# Editing a nanobody against a Bacteroidota lipoprotein

The starting design was a 122-residue nanobody modeled against a lipoprotein from an unclassified Bacteroidota bacterium. All structures and effects on binding described here were computed, and none has been tested by experiment.

Target sequence: MRKINLLILLLTLFFTSCTITQEFHFKKNFSGSAKITIDMGTFIDMMAGMDSTGTQSAGLKDSLDFAFEESAEKLEEVGVTNIEYGWQNNDKIMFLSYDFADVEVLNKAMNASDDGNSSFIKNEDNDDHVYFVRNGKTLIYEGVKSQNDSLSSNEMASMKDYYKYKLIFTFDRKVKSLDNPNISLSEDKKKATLSASLFDVIRPEYNSTIKFKLK

Starting nanobody: QVQLQESGGGLVQAGGSLRLSCAASGRGVSILMMGWFRQAPGKEREFVAAVTLPRGNTYNADSVKGRFTISRDNAKNTVSLQMNSLKPEDTAVYYCAAFGKIRNTLFFFPYWGQGTQVTVSS

Predicted structure:
């Protein structure tokens, strides 16, 4: 490989990533919809370089399809509606979406989509996380944090280098104020966005708590 | 966290057999798929075989089909690679790999073992 081609390849590796996007829409009565999108394209392309036959990519897709099927089954149990999941963009983007009637159901749904039934190693030590708390027109979001012994140094480095995270809130009400400097608010005050590496968002010292005061 | 420990490598004559094993331990992760990759000196790491853990579906690279068989033992938290009809071209470091979902997230992460040497003499 020529030196110039190797340098270009190395530079592209620095700027390629897997992007996870979480979207929440809240209507005036705090019902709404949630969607998670996982852009696996960069990861799939990397793995295709290791397997020219495409066999590994097929196994990966089958495993992810199974994980989303299990998540959808659990979501039906907690009272969300309009559950949709699948693949987009030539099987490079996965999504899962649903509607919720209130914040309590949304919290149940977000916990239910975390499933450990498909592994040698079950995750049985964690209590459910409270992602949202509503008090009138105040909505508080609490992001998930890593604990000291839950992630290795290699996992954290990978999250820093290869995983991007985007969190999007849209509201039918205007945002009167919010208390997190990491969040950008749109000009019409109806959309709040956080973009960061996954490493940043899960660290205990990263401020991922957002208090929205809505009109 | 997930740790992967390989065993069963070694020196074998062409035409012989070896069985590799990989034990998974740790917590906080749902493992969806386990498998094997290999890397010969001066070459890129390449896929060998994988098994999905919930359904047990197996996948093999064309270069090893008919010769290598991957299997799982959920009770022992292990996957194994039975390697028959070994050729000198199979000489490599073999890495156990796992693909998992971190609990309470939709974050998927590959995990790698330290590798075990397989040497096939002619």
């Amino acid at each position: 490989m020529r030196k110039i081609n190797l340098l270009i390849l190395l530079l592209t590796l620095f700027f390629t990533s897997c992007t996870i996007t979480q979207e929440f829409h809240f209507k005036k009565n705090f019902s709404g919809s949630a969607k998670i999108t996982i852009d696996m394209g960069t990861f799939i392309d990397m793995m295709a370089g290791m397997d020219s036959t495409g066999t590994q990519s097929a196994g990966l897709k089958d495993s992810l399809d199974f994980a989303f099927e299990e998540s959808a089954e659990k979501l039906e149990e907690v009272g969300v509606t309009n559950i949709e999941y699948g693949w987009q963009n030539n099987d490079k983007i996965m999504f899962l979406s649903y509607d919720f009637a209130d914040v309590e159901v949304l919290n149940k749904a977000m916990n239910a989509s975390d499933d450990g039934n498909s592994s040698f190693i079950k995750n049985e030590d964690n209590d459910d996380h409270v992602y949202f708390v509503r008090n009138g027109k105040t909505l508080i979001y609490e992001g998930v944090k890593s604990q000291n012994d839950s992630l290795s140094s290699n996992e954290m480095a990978s999250m820093k280098d290869y995983y991007k995270y985007k969190l999007i809130f849209t509201f039918d009400r205007k945002v009167k104020s919010l208390d997190n400097p990491n969040i950008s608010l749109s000009e019409d005050k109806k959309k709040a966005t956080l973009s960061a590496s996954l490493f940043d968002v899960i660290r205990p010292e990263y401020n991922s708590t957002i208090k929205f005061k809505l009109k | 966290q997930v740790q992967l420990q390989e065993s069963g490598g070694g020196l074998v004559q062409a035409g012989g057999s070896l069985r590799l094993s990989c034990a998974a331990s740790g917590r906080g992760v749902s493992i969806l798929m386990m498998g094997w990759f290999r890397q010969a000196p001066g070459k890129e790491r390449e896929f060998v075989a994988a098994v999905t853990l919930p359904r047990g579906n197996t996948y093999n690279a064309d270069s090893v089909k008919g010769r290598f068989t991957i299997s799982r033992d959920n009770a022992k938290n292990t996957v194994s690679l039975q390697m028959n009809s070994l050729k000198p071209e199979d000489t490599a470091v073999y890495y156990c790999a796992a693909f998992g979902k971190i609990r309470n997230t939709l974050f998927f992460f590959p995990y790698w073992g330290q590798g075990t040497q397989v040497t096939v003499s002619s």

Residues are numbered sequentially along each chain, not by an antibody scheme. The nanobody's CDR2 loop lay along a target helix, where its Arg55 formed salt bridges with target Asp62 and Glu69, while framework Phe37 and Phe47 rested against target Gln56. CDR1 reached the target loop around Phe120. In CDR3, Leu106, Phe107 and Phe108 met a hydrophobic surface that included target Ile20, Ile36, Ile38 and Leu198.

## 1. Thr105Ser and Pro110Lys

The first mutant combined Thr105Ser and Pro110Lys in CDR3 and was predicted to be damaging relative to the starting design. Binder Thr105 had only grazed target Asp114, whereas Pro110 had rested on target Phe43. The mutant could not be placed reliably, so its contacts were unknown. A charged lysine may have suited that nonpolar spot poorly, and removing proline may have loosened the loop.

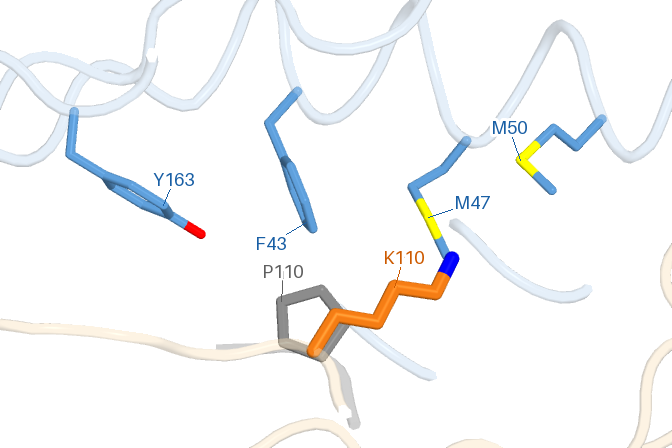
Pro110Lys is shown with the old side chain in gray, the new one in orange, and target Phe43, Met47, Met50 and Tyr163 in blue. Throughout, dashed lines are the polar contacts of just the one model drawn; only those that persist from model to model count as bonds in the text.

## 2. Leu106His and Phe107Asp

Making Leu106His and Phe107Asp in the starting CDR3 was also predicted to be damaging. The leucine had touched target Ile36, and the phenylalanine had nestled among target Ile20, Tyr165 and Leu198. No dependable arrangement emerged afterward. Polar groups, especially a carboxylate, are costly to remove from water, and this greasy surface probably offered little in return.

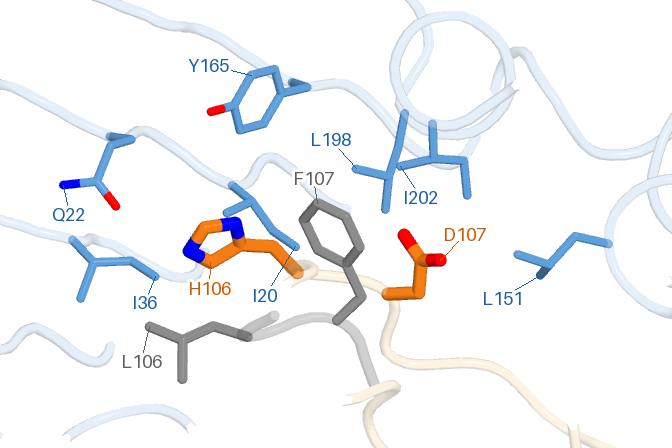
Leu106His and Phe107Asp are shown near target Ile20, Ile36, Tyr165 and Leu198.

## 3. Ile31His, Leu32Gln and Arg103Leu

Ile31His and Leu32Gln in CDR1, together with Arg103Leu in CDR3, were predicted to be damaging, so the starting design stood. Binder Ile31 had contacted target Ser119 and Ile121, Leu32 had made only glancing contacts, and Arg103 had formed a salt bridge with target Asp114. Lost nonpolar contact or lost charge pairing could have contributed, but the mutant's placement was too uncertain to tell.

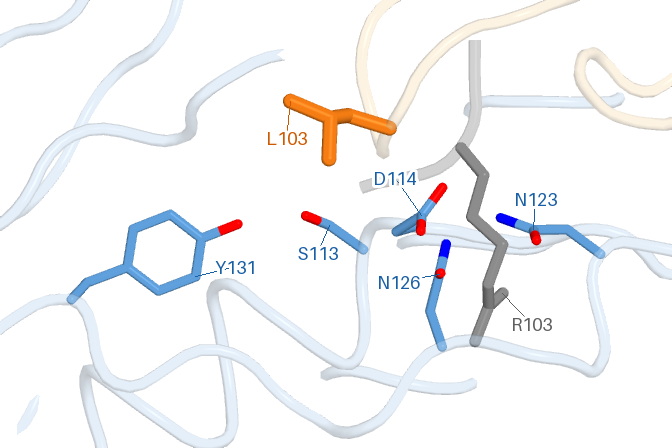
Arg103Leu is laid onto the earlier design's pose beside target Asp114, Asn123 and Asn126.

## 4. Leu53Phe and Leu106Trp

Pairing Leu53Phe in CDR2 with Leu106Trp in CDR3 was predicted to be advantageous, and this mutant became the best design so far. Binder residue 53 contacted target Phe120 both before and after. At binder position 106, leucine had reached only target Ile36, while tryptophan also reached Ile38, Phe68, Ser71 and Ser113. The larger ring plausibly filled space that leucine had left open, although the two edits were not tested separately. The gain came despite the loss of binder Arg103's salt bridge.

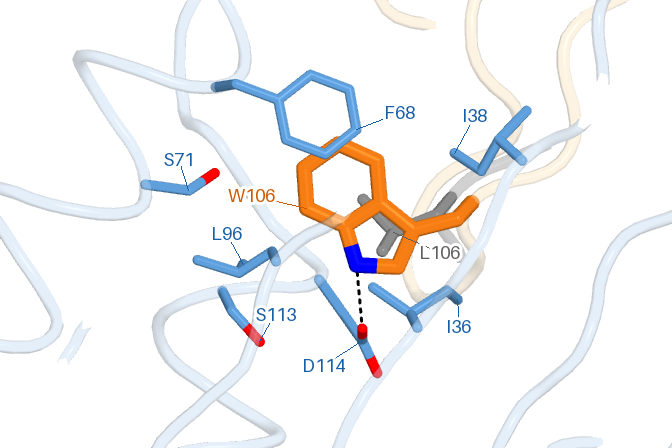
Leu106Trp is shown among target Ile36, Ile38, Phe68, Ser71 and Ser113.

## 5. Phe53Leu and Phe107Tyr

Phe53Leu restored the original CDR2 residue while Phe107Tyr added a hydroxyl in CDR3, a combination predicted to be advantageous. The leucine still met target Phe120. The tyrosine kept ring contacts with target Tyr165, Leu198 and Ile202 and added a hydrogen bond to Tyr165, which may have helped by pairing polar groups within a nonpolar patch. Elsewhere, binder Tyr59 regained a hydrogen bond to target Asp62. The best design so far now differed from the start by Leu106Trp and Phe107Tyr.

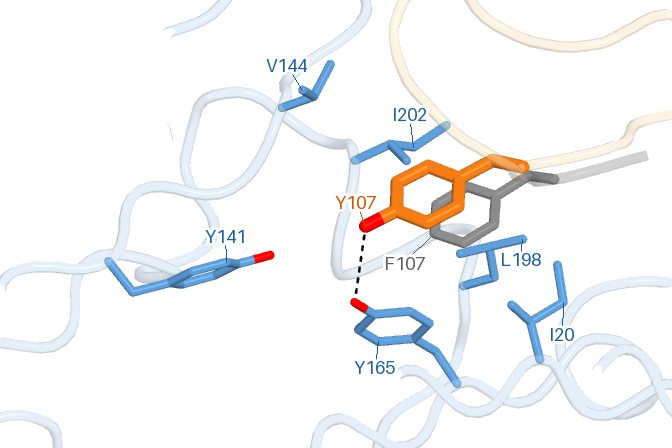
Phe107Tyr is shown with target Ile20, Tyr165, Leu198 and Ile202.

## 6. Asn104Gly and Thr105Ser

The neighboring CDR3 edits Asn104Gly and Thr105Ser were predicted to be damaging and were not kept. Glycine preserved a backbone hydrogen bond to target Tyr131 but lacked asparagine's bonds to target Asn111 and the Asp127 backbone. Serine retained neither threonine's backbone bond to target Ser113 nor its contact with Val144. Trimming both side chains apparently weakened the anchoring of this stretch.

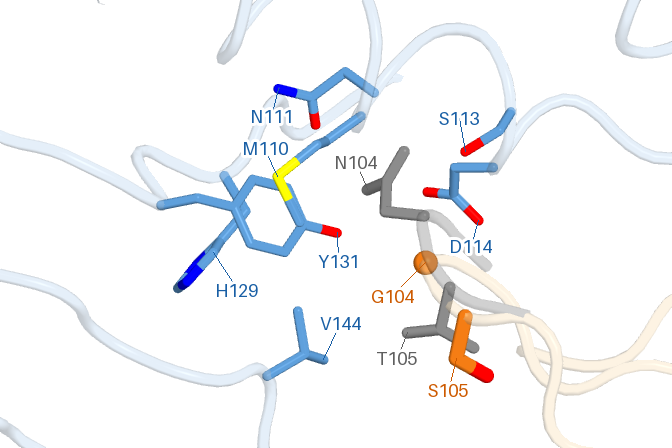
Asn104Gly and Thr105Ser are shown beside target Asn111, Ser113, Tyr131 and Val144.

## 7. Arg27Pro and Thr105Ile

With Arg27Pro in CDR1 and Thr105Ile in CDR3, the predicted effect was severely damaging. In the best design so far, Arg27 had no lasting target contact, while Thr105 sat against target Ser113 and Val144. The mutant yielded no trustworthy complex. Proline might have distorted CDR1, or isoleucine might have fitted poorly where the smaller, more polar threonine had been.

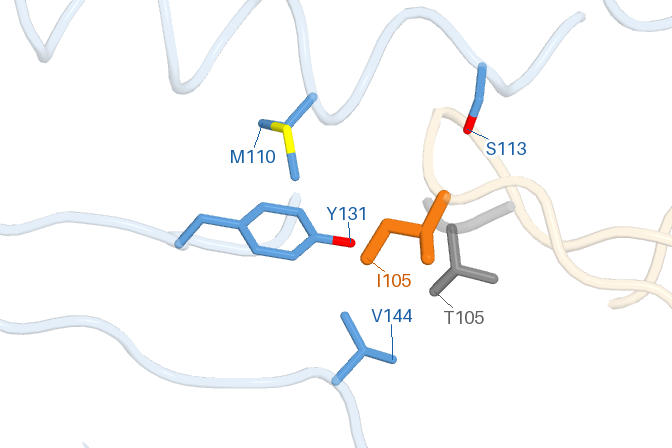
Thr105Ile is overlaid on the earlier design's pose with target Met110, Ser113, Tyr131 and Val144.

## 8. Leu53Asn and Pro110Ser

Leu53Asn in CDR2 and Pro110Ser in CDR3 were together predicted to be strongly damaging. The asparagine stayed against target Phe120 and formed hydrogen bonds with target Ser63, Ser118 and Ser119, while the serine lost proline's contact with target Tyr163. The nanobody shifted, and its Thr52 and Tyr59 both let go of target Asp62. The new hydrogen bonds apparently did not make up for the disturbance elsewhere.

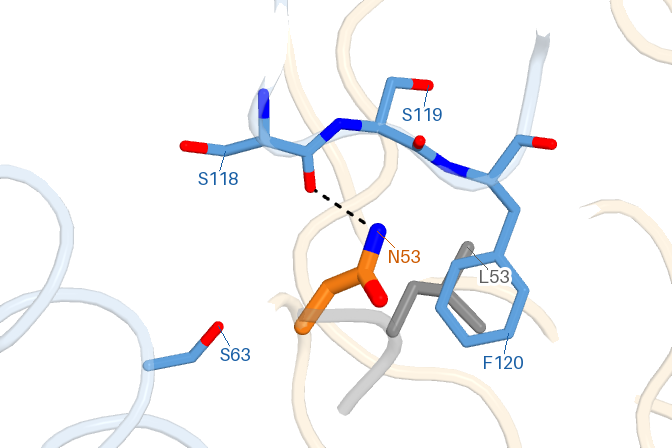
Leu53Asn is shown with target Ser63, Ser118, Ser119 and Phe120.

## 9. Ser30Val, Met33Glu and Ile102Thr

Ser30Val and Met33Glu in CDR1, plus Ile102Thr in CDR3, were predicted to be tolerated, with essentially no net change. Valine picked up a contact with target Asp114. Glutamate kept methionine's contact with target Gly59 but not with Leu60, and threonine gave up isoleucine's contact with target Ile202. Gains and losses may have canceled, and the best design so far was retained.

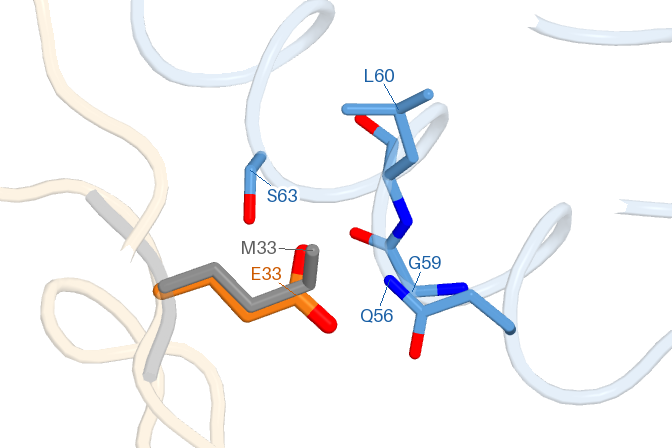
Met33Glu is shown near target Gln56, Gly59, Leu60 and Ser63.

## 10. Tyr59Asn and Phe109Leu

Replacing two aromatic residues, through Tyr59Asn in CDR2 and Phe109Leu in CDR3, was predicted to be damaging. The tyrosine had lain across target Thr55, Ala58 and Gly59 and hydrogen-bonded to target Asp62, whereas asparagine scarcely reached Gly59. The phenylalanine had met target Leu198, Phe199 and Ile202, but leucine contacted target Leu151 instead. Both smaller side chains left surfaces that rings had covered, a likely source of the decline.

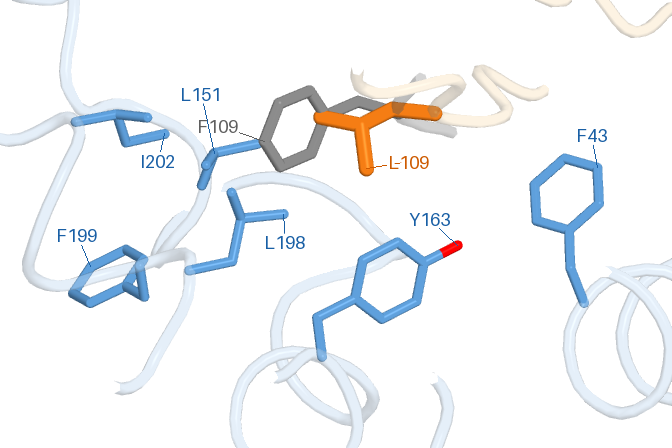
Phe109Leu is shown with target Leu151, Leu198, Phe199 and Ile202.

## 11. Val29Asn, Met33Thr and Phe109Tyr

This mutant carried Val29Asn and Met33Thr in CDR1 and Phe109Tyr in CDR3, a set predicted to be damaging. Binder residue 29 remained peripheral, and threonine traded methionine's contacts with target Gly59 and Leu60 for a hydrogen bond to Ser63. Tyrosine left target Leu198, Phe199 and Ile202 for Glu155. A hydroxyl may have been less welcome here than at binder position 107, though the other edits could have shared the blame.

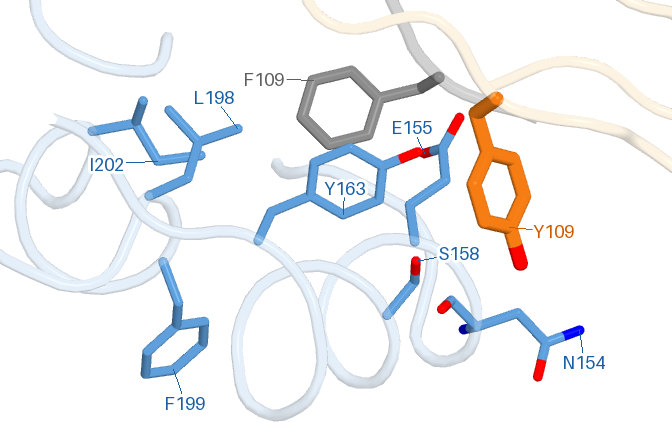
Phe109Tyr is shown with target Glu155, Leu198, Phe199 and Ile202.

## 12. Leu32Tyr and Tyr59His

The combination of Leu32Tyr in CDR1 and Tyr59His in CDR2 was predicted to be highly damaging. Binder residue 32 moved from target Ser63 to Ala67, and histidine held none of Tyr59's contacts. The whole nanobody shifted, bringing its Arg55 to target Glu73. Added bulk at one position and lost contact at the other may have let it slide along the helix.

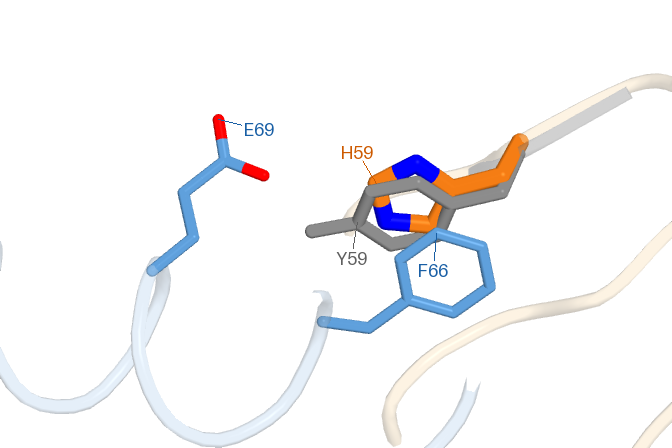
Tyr59His is shown with the old binder laid onto the new pose, near target Phe66 and Glu69.

## 13. Gly28Asp, Leu32Asn and Tyr59Ser

Gly28Asp and Leu32Asn in CDR1, accompanied by Tyr59Ser in CDR2, were predicted to be severely damaging. Beforehand, the glycine had brushed target Asn123 and the leucine had leaned on target Ser63. The mutant's position could not be established. Serine was probably too short to replace the tyrosine ring along the target helix, but its share of the effect was unknown.

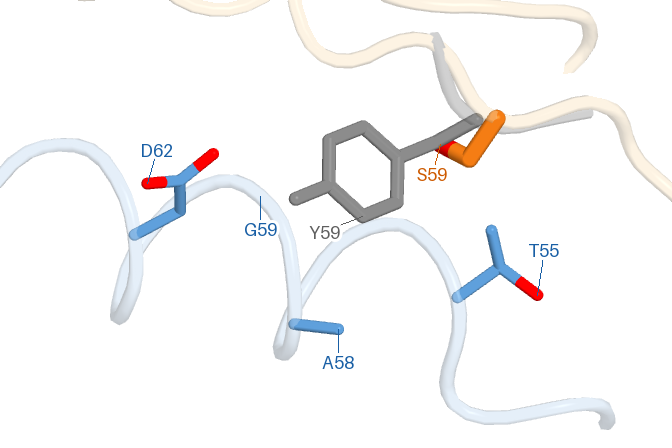
Tyr59Ser is superimposed on the earlier design's pose with target Thr55, Ala58, Gly59 and Asp62.

## 14. Arg27Ile, Met34Ile and Trp106Ser

For Arg27Ile and Met34Ile in CDR1 with Trp106Ser in CDR3, the predicted effect was again strongly damaging. The arginine had lacked a stable partner and the methionine had touched target Phe120, while the tryptophan had been surrounded by target Ile36, Ala67, Phe68, Ser71, Leu96 and Ser113. Serine would leave that pocket largely empty. This was a plausible cause, although no reliable complex was available to support it.

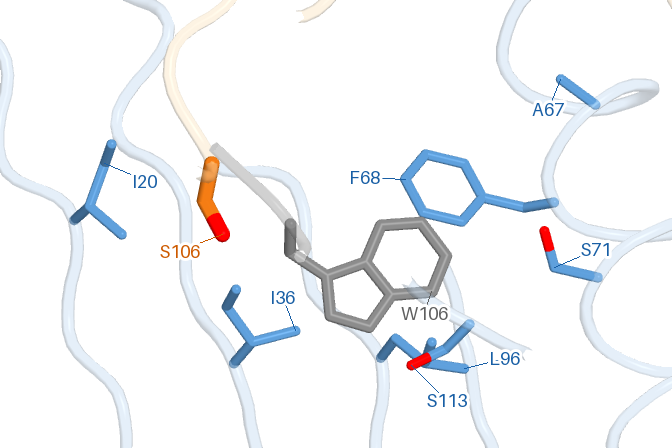
Trp106Ser is shown among target Ile36, Ala67, Phe68, Ser71, Leu96 and Ser113.

## 15. Ser30Val, Met33Glu and Pro110Ile

Ser30Val and Met33Glu returned in CDR1, this time with Pro110Ile in CDR3, and the trio was predicted to be advantageous. Valine contacted target Ser119. Glutamate stayed against target Gly59 and exchanged methionine's Leu60 contact for a hydrogen bond to Ser63. Isoleucine only skimmed target Met156 and lost proline's contact with target Tyr163, but binder Phe108 gained a backbone hydrogen bond to that tyrosine.

The same CDR1 pair had appeared in the neutral mutant 9, so the difference lay in adding Pro110Ile, keeping binder Ile102, or both. All three edits entered the best design so far.

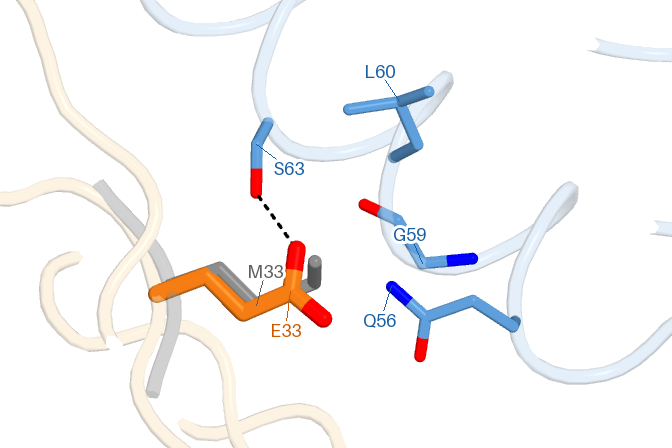
Met33Glu is shown alongside target Gln56, Gly59, Leu60 and Ser63.

## 16. Gly26Arg, Leu53Ile and Tyr59Trp

On this new background, Gly26Arg in CDR1 with Leu53Ile and Tyr59Trp in CDR2 was predicted to be damaging. Arginine made only faint contacts, and isoleucine lost leucine's hold on target Phe120. Tryptophan still covered target Thr55 and Gly59 but lacked tyrosine's contact with Ala58 and hydrogen bond to target Asp62. The nanobody also shifted, suggesting that similar chemistry in a different shape was not enough here.

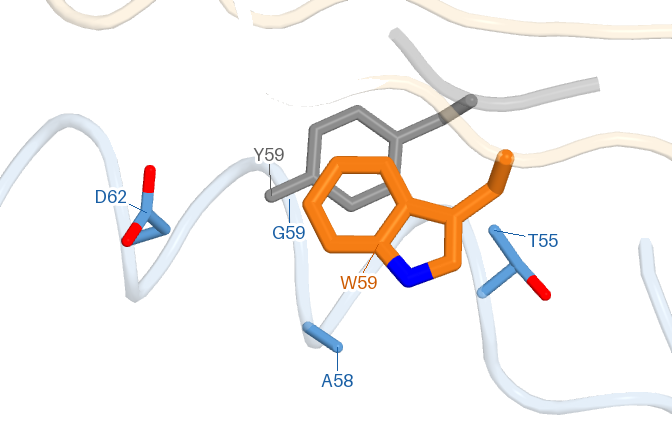
Tyr59Trp is shown against target Thr55, Ala58, Gly59 and Asp62.

## 17. Lys101Leu and Tyr107Phe

Lys101Leu and Tyr107Phe removed two polar groups from CDR3 and were predicted to be damaging. Lysine had hydrogen-bonded to both the side chain and backbone of target Ser113, whereas leucine found no lasting partner. Phenylalanine kept the ring contacts with target Ile20, Tyr165, Leu198 and Ile202 but could not hydrogen-bond to Tyr165. The missing bonds were a likely explanation, consistent with mutant 5.

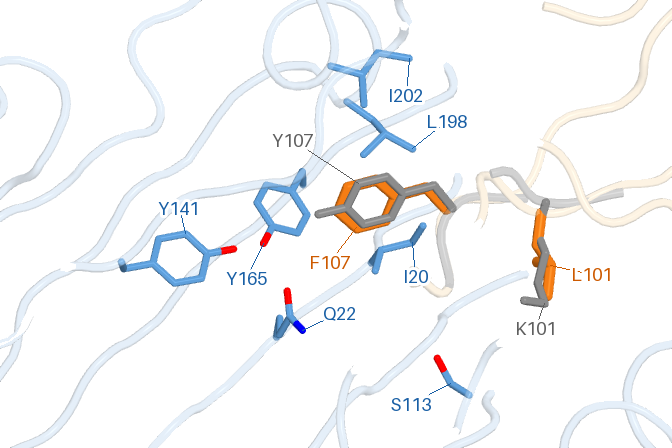
Tyr107Phe and Lys101Leu are shown with target Ile20, Ser113, Tyr165, Leu198 and Ile202.

## 18. Ala50Lys and Phe99Tyr

Introducing Ala50Lys in CDR2 and Phe99Tyr in CDR3 was predicted to be severely damaging. Binder residue 50 only grazed target Gln56 in either form. Tyrosine kept phenylalanine's contact with target Leu60 but exchanged Ser63 and Leu64 for Met47, and binder Val30, Phe47 and Thr52 also lost contacts. An unpaired charge or hydroxyl may have been costly, but the contacts did not fully explain so large a drop.

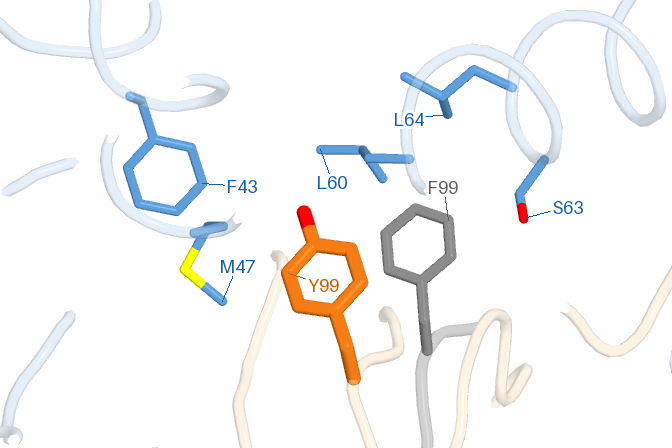
Phe99Tyr is shown with target Phe43, Met47, Leu60, Ser63 and Leu64.

## The final design

Mutant 15 was the best overall, carrying Ser30Val, Met33Glu, Leu106Trp, Phe107Tyr and Pro110Ile. Together these edits were predicted to be strongly advantageous over the start, with moderate confidence in the modeled interface.

Final nanobody: QVQLQESGGGLVQAGGSLRLSCAASGRGVVILEMGWFRQAPGKEREFVAAVTLPRGNTYNADSVKGRFTISRDNAKNTVSLQMNSLKPEDTAVYYCAAFGKIRNTWYFFIYWGQGTQVTVSS

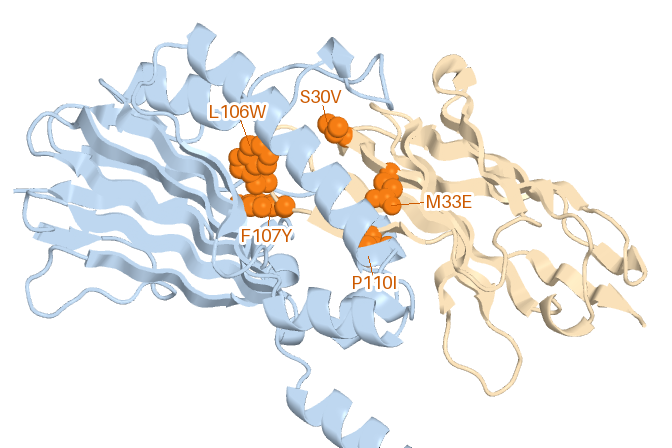
The final complex is shown with the target in pale blue, the binder in pale orange, and side chains that differ from the start as orange spheres.

## What this target wants from a binder

The predictions favored an aromatic CDR3 against the target's hydrophobic surface: binder Trp106 in the pocket by target Ile36 and Phe68, Tyr107 bonded to target Tyr165, and phenylalanines at binder positions 99 and 109. Beside these, they favored polar Lys101, Asn104 and Thr105 on the binder, forming hydrogen bonds around target Asn111 and Ser113.

Along the target helix, the preferred design kept binder Tyr59, whose ring covered small residues while its hydroxyl reached target Asp62. It also kept binder Leu53 against target Phe120. Binder Val30, Glu33 and Ile110 were favored as a group.

The predictions disfavored mutants that put small or charged residues in the CDR3 aromatic cluster, added hydroxyls at binder positions 99 or 109, removed the hydrogen-bonding side chains of CDR3, or replaced Tyr59. Every mutant combined several edits, so these preferences for individual positions remain inferences.